Fitting a nanobody to a Planctomycetia SHSP domain

The starting design is a 112-residue nanobody that lies across several beta strands of its target, an SHSP domain-containing protein from Planctomycetia, and reaches into the neighboring loops. All structures and binding outcomes here are computed predictions, and none has been measured in an experiment.

Target sequence: MNALLPHPFARQLDQFFDTLGGLSPQGLSRVARAAVPAVNVWQDTANVYVEAEVPGVPADSIEVSYENGTLTIEATIPEQVKEIKNATFLHRERVSGAVTRSLTINENIDRDQITAESHNGVLLVRLPKHTAAQPRKIAVAPAR

Starting nanobody: EVQLVESGGGLVQAGGSLRLSCVASGIPFDRHSQAWYRQPPGNERDWVATIGRKKTHYADSVKGRFTVSRDNAKNTLYLQMNSLEPEDTATYYCWDVRNQIWGQGTLVTVSS

Predicted starting complex, target first:
């Protein structure tokens, strides 16, 4: 392992030590996967959008669920080709297997209308807000 | 409290079979993905198999020899391991994808 180059050495060590501070298997997996899958979250008046990077993952290997205000994206990243005879890894950062990302959505979501599509290694989930969250006129009732 | 407990590990001769179990408490398995991982001695933890709602997935090194399954009534995940080789020696871990929780691991030793 020759990842310890003199000039960038201090920054790599700091990141490495921060990750090792979590000695659980989950902490070690976080170092190896570097926040996989990476996501962006944004919204407009009608929807919340979640975009996730899932390069090389077929659509049927992605599961999206929404429960109790939490969106969960599960993906199974295909294993790198290991059937090449006489090959060994010299460096191994790309994750294979099960990865997950969970996000709490602080809006009322119409869960029956959620859509998800994957194109060119990017998953886009559209979470429509409930009708009550969209702009509308509110009737003013007389005072009691 | 959510807990995953693996069992079924042990010593087995090459060519033999072994069935691992992972029992969950505090959550149901039946609507979410679970996975098996393994950590060979002195090596990094490697993915073995995933069972989701729609499909199962296997690492190439175990495809055709290992079968992942789930018994929703018993809230138990299984890994049937056939045609075991010394290279399959590892601590095997159950992983619940939704809750991101690992089990404690069960050691499998395959002797030549």
């Amino acid at each position: 392992m020759n990842a310890l180059l003199p000039h960038p050495f201090a920054r790599q060590l700091d990141q490495f030590f921060d990750t090792l501070g979590g000695l659980s298997p989950q902490g070690l997996s976080r170092v190896a996967r570097a926040a996989v899958p990476a996501v962006n979250v944004w919204q407009d008046t009608a929807n919340v959008y979640v975009e996730a990077e899932v390069p090389g993952v077929p659509a049927d290997s992605i599961e999206v669920s929404y429960e109790n205000g939490t969106l969960t994206i599960e993906a199974t990243i295909p294993e790198q080709v290991k059937e090449i005879k006489n090959a060994t890894f010299l460096h191994r950062e790309r994750v294979s297997g099960a990865v997950t990302r969970s996000l709490t959505i602080n809006e009322n979501i119409d869960r029956d209308q959620i859509t998800a599509e994957s194109h060119n290694g990017v998953l886009l989930v559209r979470l429509p807000k409930h009708t009550a969250a969209q702009p509308r006129k509110i009737a003013v009732a007389p005072a009691r | 409290e959510v807990q995953l407990v693996e069992s079924g590990g042990g010593l087995v001769q090459a060519g033999g079979s072994l069935r691992l179990s992972c029992v969950a408490s505090g959550i149901p398995f039946d609507r979410h993905s679970q996975a098996w991982y393994r950590q060979p001695p002195g090596n990094e933890r490697d993915w073995v198999a995933t069972i989701g709602r729609k499909k199962t997935h296997y690492a190439d090194s175990v495809k055709g020899r290992f079968t992942v399954s789930r018994d929703n009534a018993k809230n138990t995940l299984y890994l049937q391991m056939n045609s075991l080789e010394p290279e399959d020696t590892a601590t095997y871990y159950c992983w619940d994808v939704r809750n991101q929780i690992w089990g404690q691991g069960t050691l499998v030793t395959v002797s030549s």

Residues are numbered sequentially along each chain, without an antibody numbering scheme. All three of the nanobody's binding loops, the CDRs, touch the target. In CDR1, S33 hydrogen bonds to target E74 through both backbone and side chain. In CDR2, R53 makes a backbone hydrogen bond to target E63, K55 forms a salt bridge with target D60, and H57 rests against target S61 and T76. In CDR3, V97 covers target A98 and T100, and Q100 also meets that threonine.

The nanobody's framework takes part too. Y37 hydrogen bonds to the backbone of target A98, D46 pairs with target R92, and W47 lies over target T76, E79 and G97. Each mutant is built on the running best, which begins as this design, and every substitution is in the nanobody.

Q: What happens with K55R in CDR2 and V97S in CDR3?

A: The pair is predicted to weaken binding. K55 pairs with target D60, and arginine keeps that charge, while serine offers less nonpolar surface than valine to target A98 and T100. The mutant cannot be placed reliably on the target, so there are no new contacts to show which change matters.

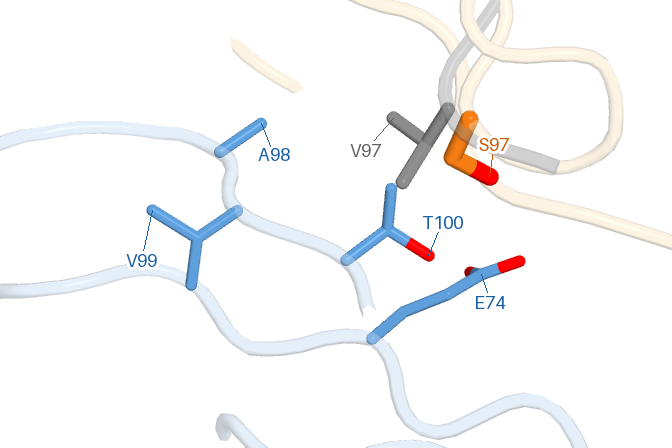
V97S, overlaid on the earlier design's pose, with the old side chain in gray, the new one in orange and target E74, A98, V99 and T100 in blue. Dashes in these pictures mark polar contacts in a single prediction; the text counts only contacts that most of the models share.

Q: What about K54M in CDR2 with W95S in CDR3?

A: Predicted affinity falls. K54 only grazes target E63, and W95 only grazes target A98, yet the mutant has no dependable pose. Such light contacts do not explain the loss.

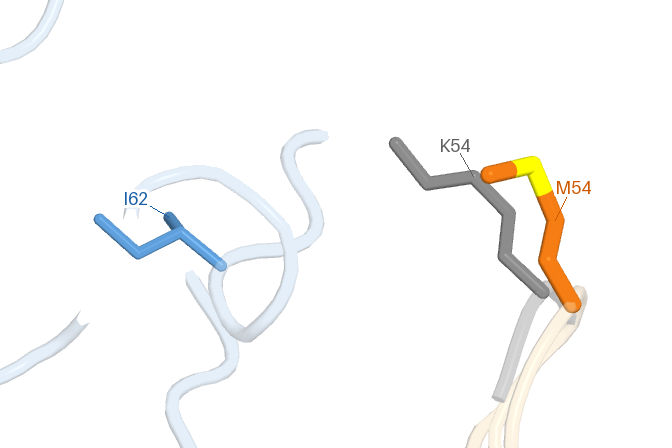
K54M near target I62, overlaid on the earlier design's pose.

Q: How do two lysines fare, S33K in CDR1 and V97K in CDR3?

A: They are predicted to impair binding. Lysine might seem suited to a surface rich in glutamates, but these replace a hydroxyl bonded to target E74 and a compact contact with target A98 and T100. No trustworthy pose emerges, which suggests that opposite charge alone is not enough.

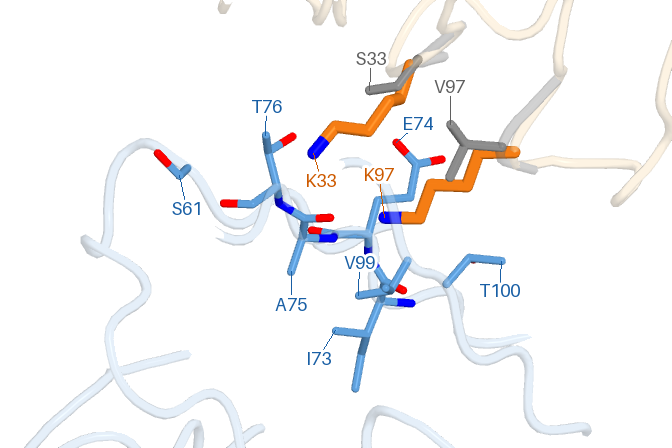
S33K and V97K on the earlier design's pose, near target E74, T76 and T100.

Q: What comes of S33I together with H57L in CDR2?

A: The result is a predicted loss. Isoleucine cannot make serine's side-chain hydrogen bond to target E74, and leucine replaces a polar ring beside target S61 and T76. The mutant's placement is uncertain, and either substitution could be responsible.

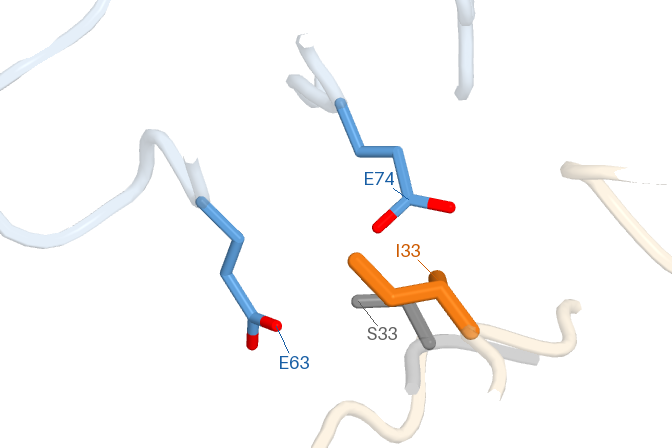
S33I beside target E63 and E74.

Q: What does S33A do alone?

A: It is predicted to weaken binding, and the starting design remains the running best. Alanine removes only the hydroxyl that bonds to target E74, and that is enough to leave the pose unresolved. The likely lesson is that this hydrogen bond helps anchor CDR1.

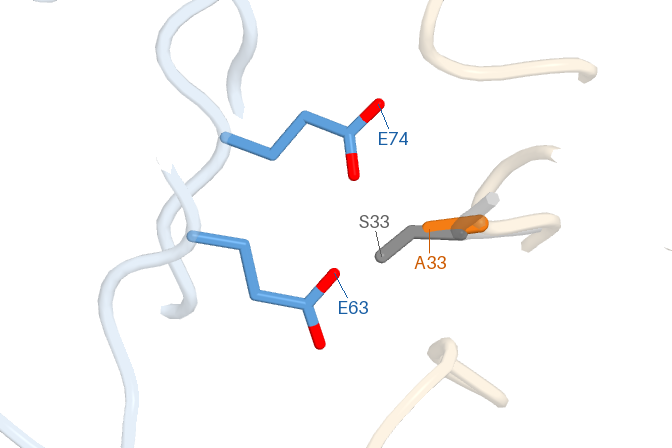
S33A with target E63 and E74.

Q: What does G52M do in CDR2?

A: Predicted affinity rises sharply, and this mutant becomes the running best. Glycine hardly reaches target E63, whereas methionine settles against target S61, E63, E74 and A75. Nanobody K54 also gains a backbone hydrogen bond to target E63. The long, flexible side chain probably fills empty space, and even glutamates have nonpolar stems for it to lean on.

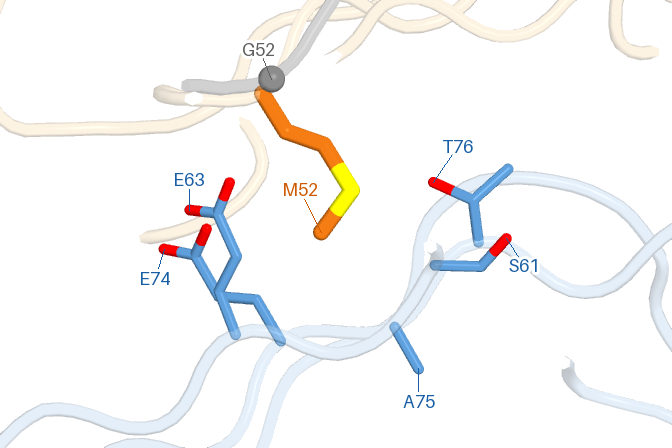
G52M among target S61, E63, E74, A75 and T76.

Q: How does the design respond to S33Y with M52K?

A: There is a large predicted loss. Tyrosine carries its hydroxyl much farther out than the serine bonded to target E74, and lysine puts a charge where methionine fits against target S61, E63, E74 and A75. Either could disrupt the fit, but without a reliable pose this remains inference.

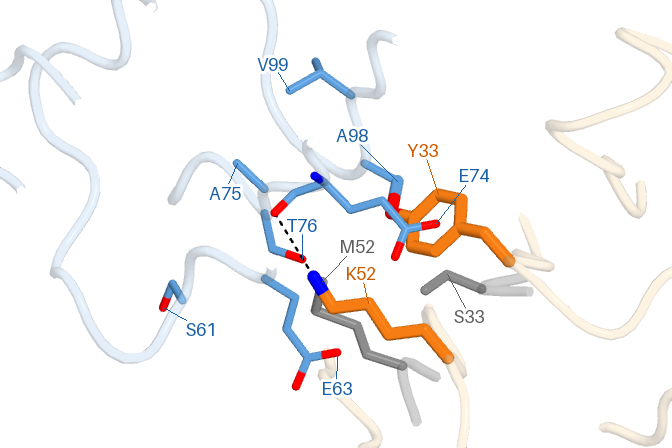
S33Y and M52K near target S61, E63, E74 and A75.

Q: What if T50V in CDR2 is combined with V97S?

A: The combination is predicted to strengthen binding, and both substitutions join the running best. T50 scarcely meets target T76 and A98, while the similarly shaped but nonpolar valine rests on both. S97 gives up contact with target A98, keeps target T100 and adds a hydrogen bond to target E74. Elsewhere, nanobody W95 closes onto target A98, nanobody W47 hydrogen bonds to target S96, and nanobody S33 recovers a backbone bond to target E74 that is absent in the G52M design.

V97S also appears in the first mutant, with the opposite outcome. Its partner and background both differ here, so its own contribution is unknown.

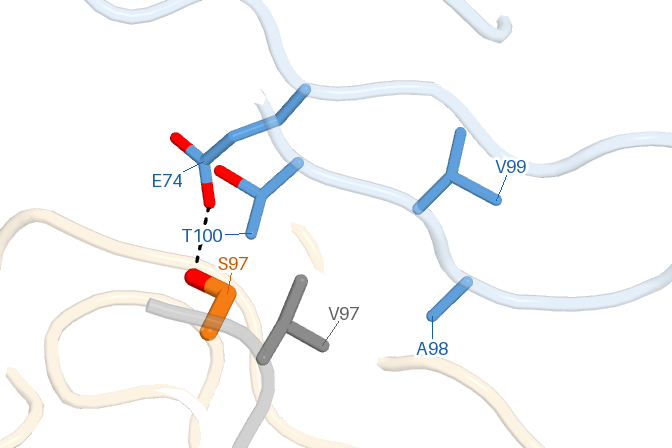
V97S beside target E74, A98, V99 and T100.

Q: What follows from M52T and S97L?

A: Predicted affinity falls. The shorter threonine hydrogen bonds to target E63 but no longer reaches target S61, E74 or A75. Leucine touches target A98 and T100 but cannot bond to target E74. The nanobody shifts, losing the backbone hydrogen bonds made by its S33, R53 and K54, and the new contacts apparently do not compensate.

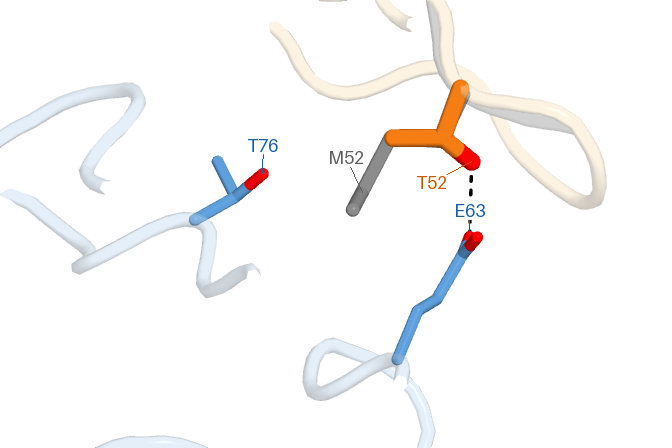
M52T near target E63 and T76, with the earlier nanobody overlaid on the new pose.

Q: How about H32Y in CDR1 with R53S in CDR2?

A: These are predicted to improve binding, and both are carried forward. H32 only brushes the target, but tyrosine lays its ring across target S65, T72 and E74 and hydrogen bonds to target E67. S53 keeps the backbone bond to target E63 and adds another through its side chain. Both offer a hydroxyl to a glutamate, a plausible source of the gain, though their shares cannot be separated.

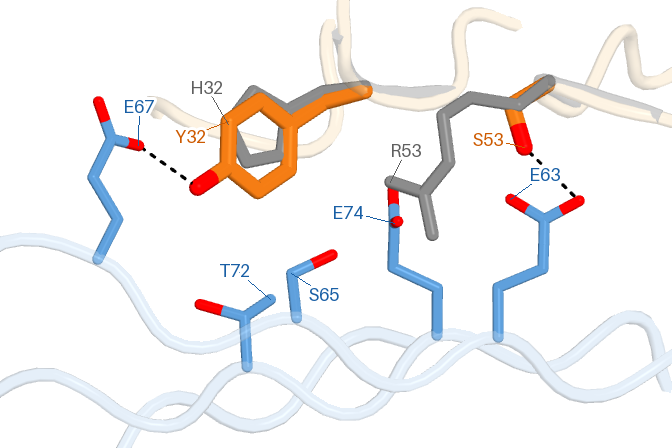
H32Y and R53S with target E63, S65, E67, T72 and E74, the earlier nanobody overlaid on the new pose.

Q: What is the effect of Y32N with M52K?

A: The pair is predicted to weaken binding greatly. Asparagine is probably too short to cover target S65, T72 and E74 while reaching target E67, and lysine brings charge to methionine's snug site beside target E63 and A75. No credible pose is found. Both mutants containing M52K fare badly, which casts suspicion on it, but neither tests it alone.

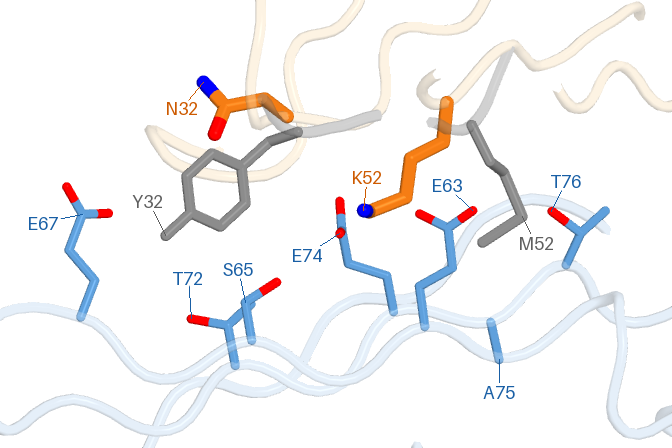
Y32N and M52K on the earlier design's pose, near target E63, S65, E67, T72 and E74.

Q: Where do S33T and H57K lead?

A: Predicted affinity is about unchanged, and the running best stays. Threonine keeps both hydrogen bonds to target E74, consistent with a preference for a small hydroxyl side chain. K57 retains histidine's contacts with target S61 and T76, adding a hydrogen bond to that serine and a salt bridge with target D60.

The pose moves, bringing other new contacts such as a salt bridge from nanobody E44 to target R92. However, nanobody Y32 leaves target S65, and the side-chain bonds from nanobody W47 to target S96 and nanobody S53 to target E63 break. Gains and losses seem to cancel.

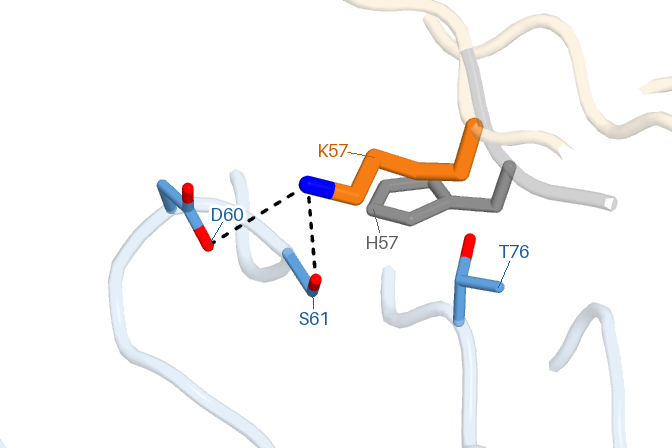
H57K beside target D60, S61 and T76.

Q: What do Y32F and V50P do together?

A: Predicted affinity drops steeply. Phenylalanine still meets target T72 and E74, but loses target S65 and has no hydroxyl for target E67. Proline keeps target A98 but loses target T76, and may also strain the backbone. The nanobody shifts, and a hydrogen bond from its S97 to target T100 disappears. Either substitution could drive the loss.

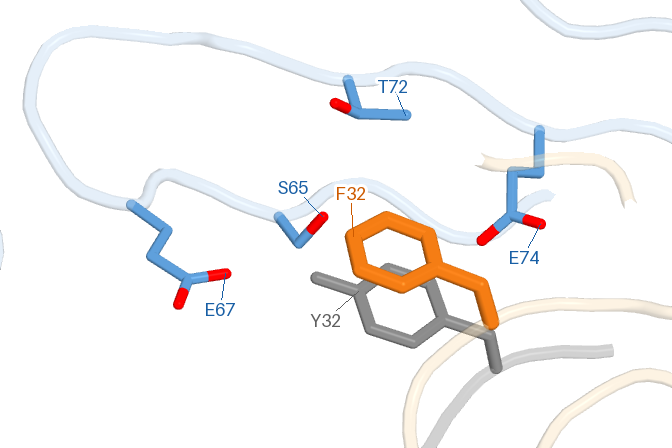
Y32F with target S65, E67, T72 and E74.

Q: And Y32D by itself?

A: It is predicted to impair binding severely. Of tyrosine's contacts, aspartate retains only a faint touch on target E74. The pose changes, and nanobody S97 again loses its bond to target T100. This single substitution shows that position 32 matters, probably because aspartate both removes the ring and brings negative charge near target E67 and E74.

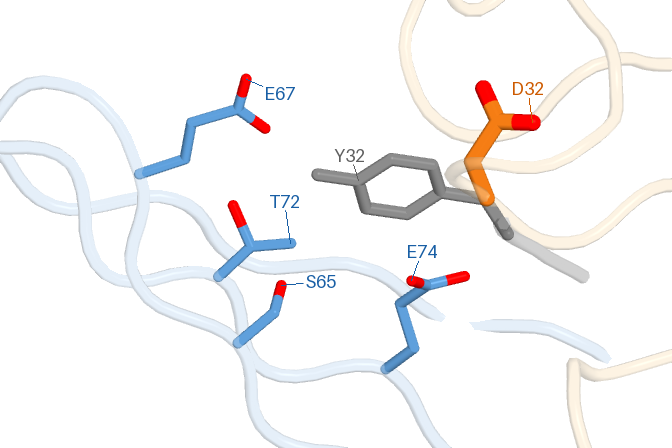
Y32D near target S65, E67, T72 and E74.

Q: What happens when R31I in CDR1 accompanies K55R?

A: Predicted binding holds roughly steady, and neither substitution is kept. Isoleucine gives up R31's salt bridge with target E67 and only skims the surface, while R55 preserves the salt bridge with target D60. The pose shifts, and nanobody Y32 loses contact with target S65. The R31 bridge appears dispensable, at least in this pairing.

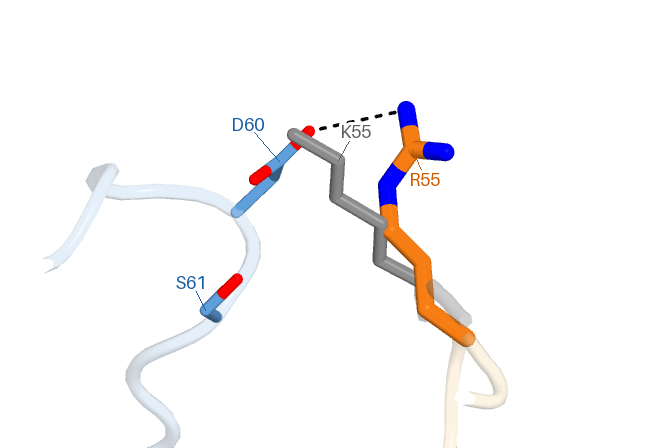
K55R beside target D60 and S61.

The best design overall carries H32Y, T50V, G52M, R53S and V97S. It shows a large predicted gain over the start, and its interface is modelled with confidence.

Final nanobody: EVQLVESGGGLVQAGGSLRLSCVASGIPFDRYSQAWYRQPPGNERDWVAVIMSKKTHYADSVKGRFTVSRDNAKNTLYLQMNSLEPEDTATYYCWDSRNQIWGQGTLVTVSS

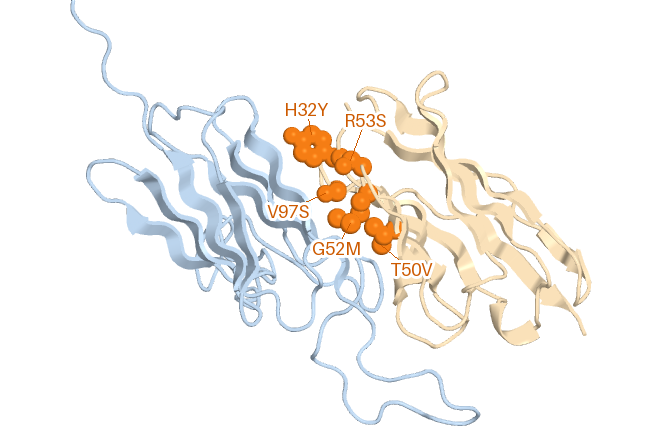
The whole final complex, with the target in pale blue, the nanobody in pale orange and the side chains that differ from the start as orange spheres.

The predictions favor a binder that covers this target's strands closely and offers hydroxyls to its glutamates. The clearest evidence is for methionine at nanobody position 52, against target S61, E63, E74 and A75; tyrosine at 32, reaching target E67; and a small hydroxyl side chain at 33, bonded to target E74. Valine at 50 over target T76 and A98, serine at 53 by target E63, and serine at 97 by target E74 and T100 are also favored, though only tested in pairs.

Around this center, the favored design keeps its framework Y37 and W47 against the target, along with salt bridges from its K55 to target D60 and its D46 to target R92. The predictions argue against removing the hydroxyl or adding much bulk at 33, and against aspartate at 32. With less certainty, since these come paired, they also disfavor asparagine or phenylalanine at 32, lysine or threonine at 52, and proline at 50. Although the surface is acidic, no mutant that adds lysine improves predicted binding, so close fit and well-placed hydrogen bonds appear to count for more than extra positive charge.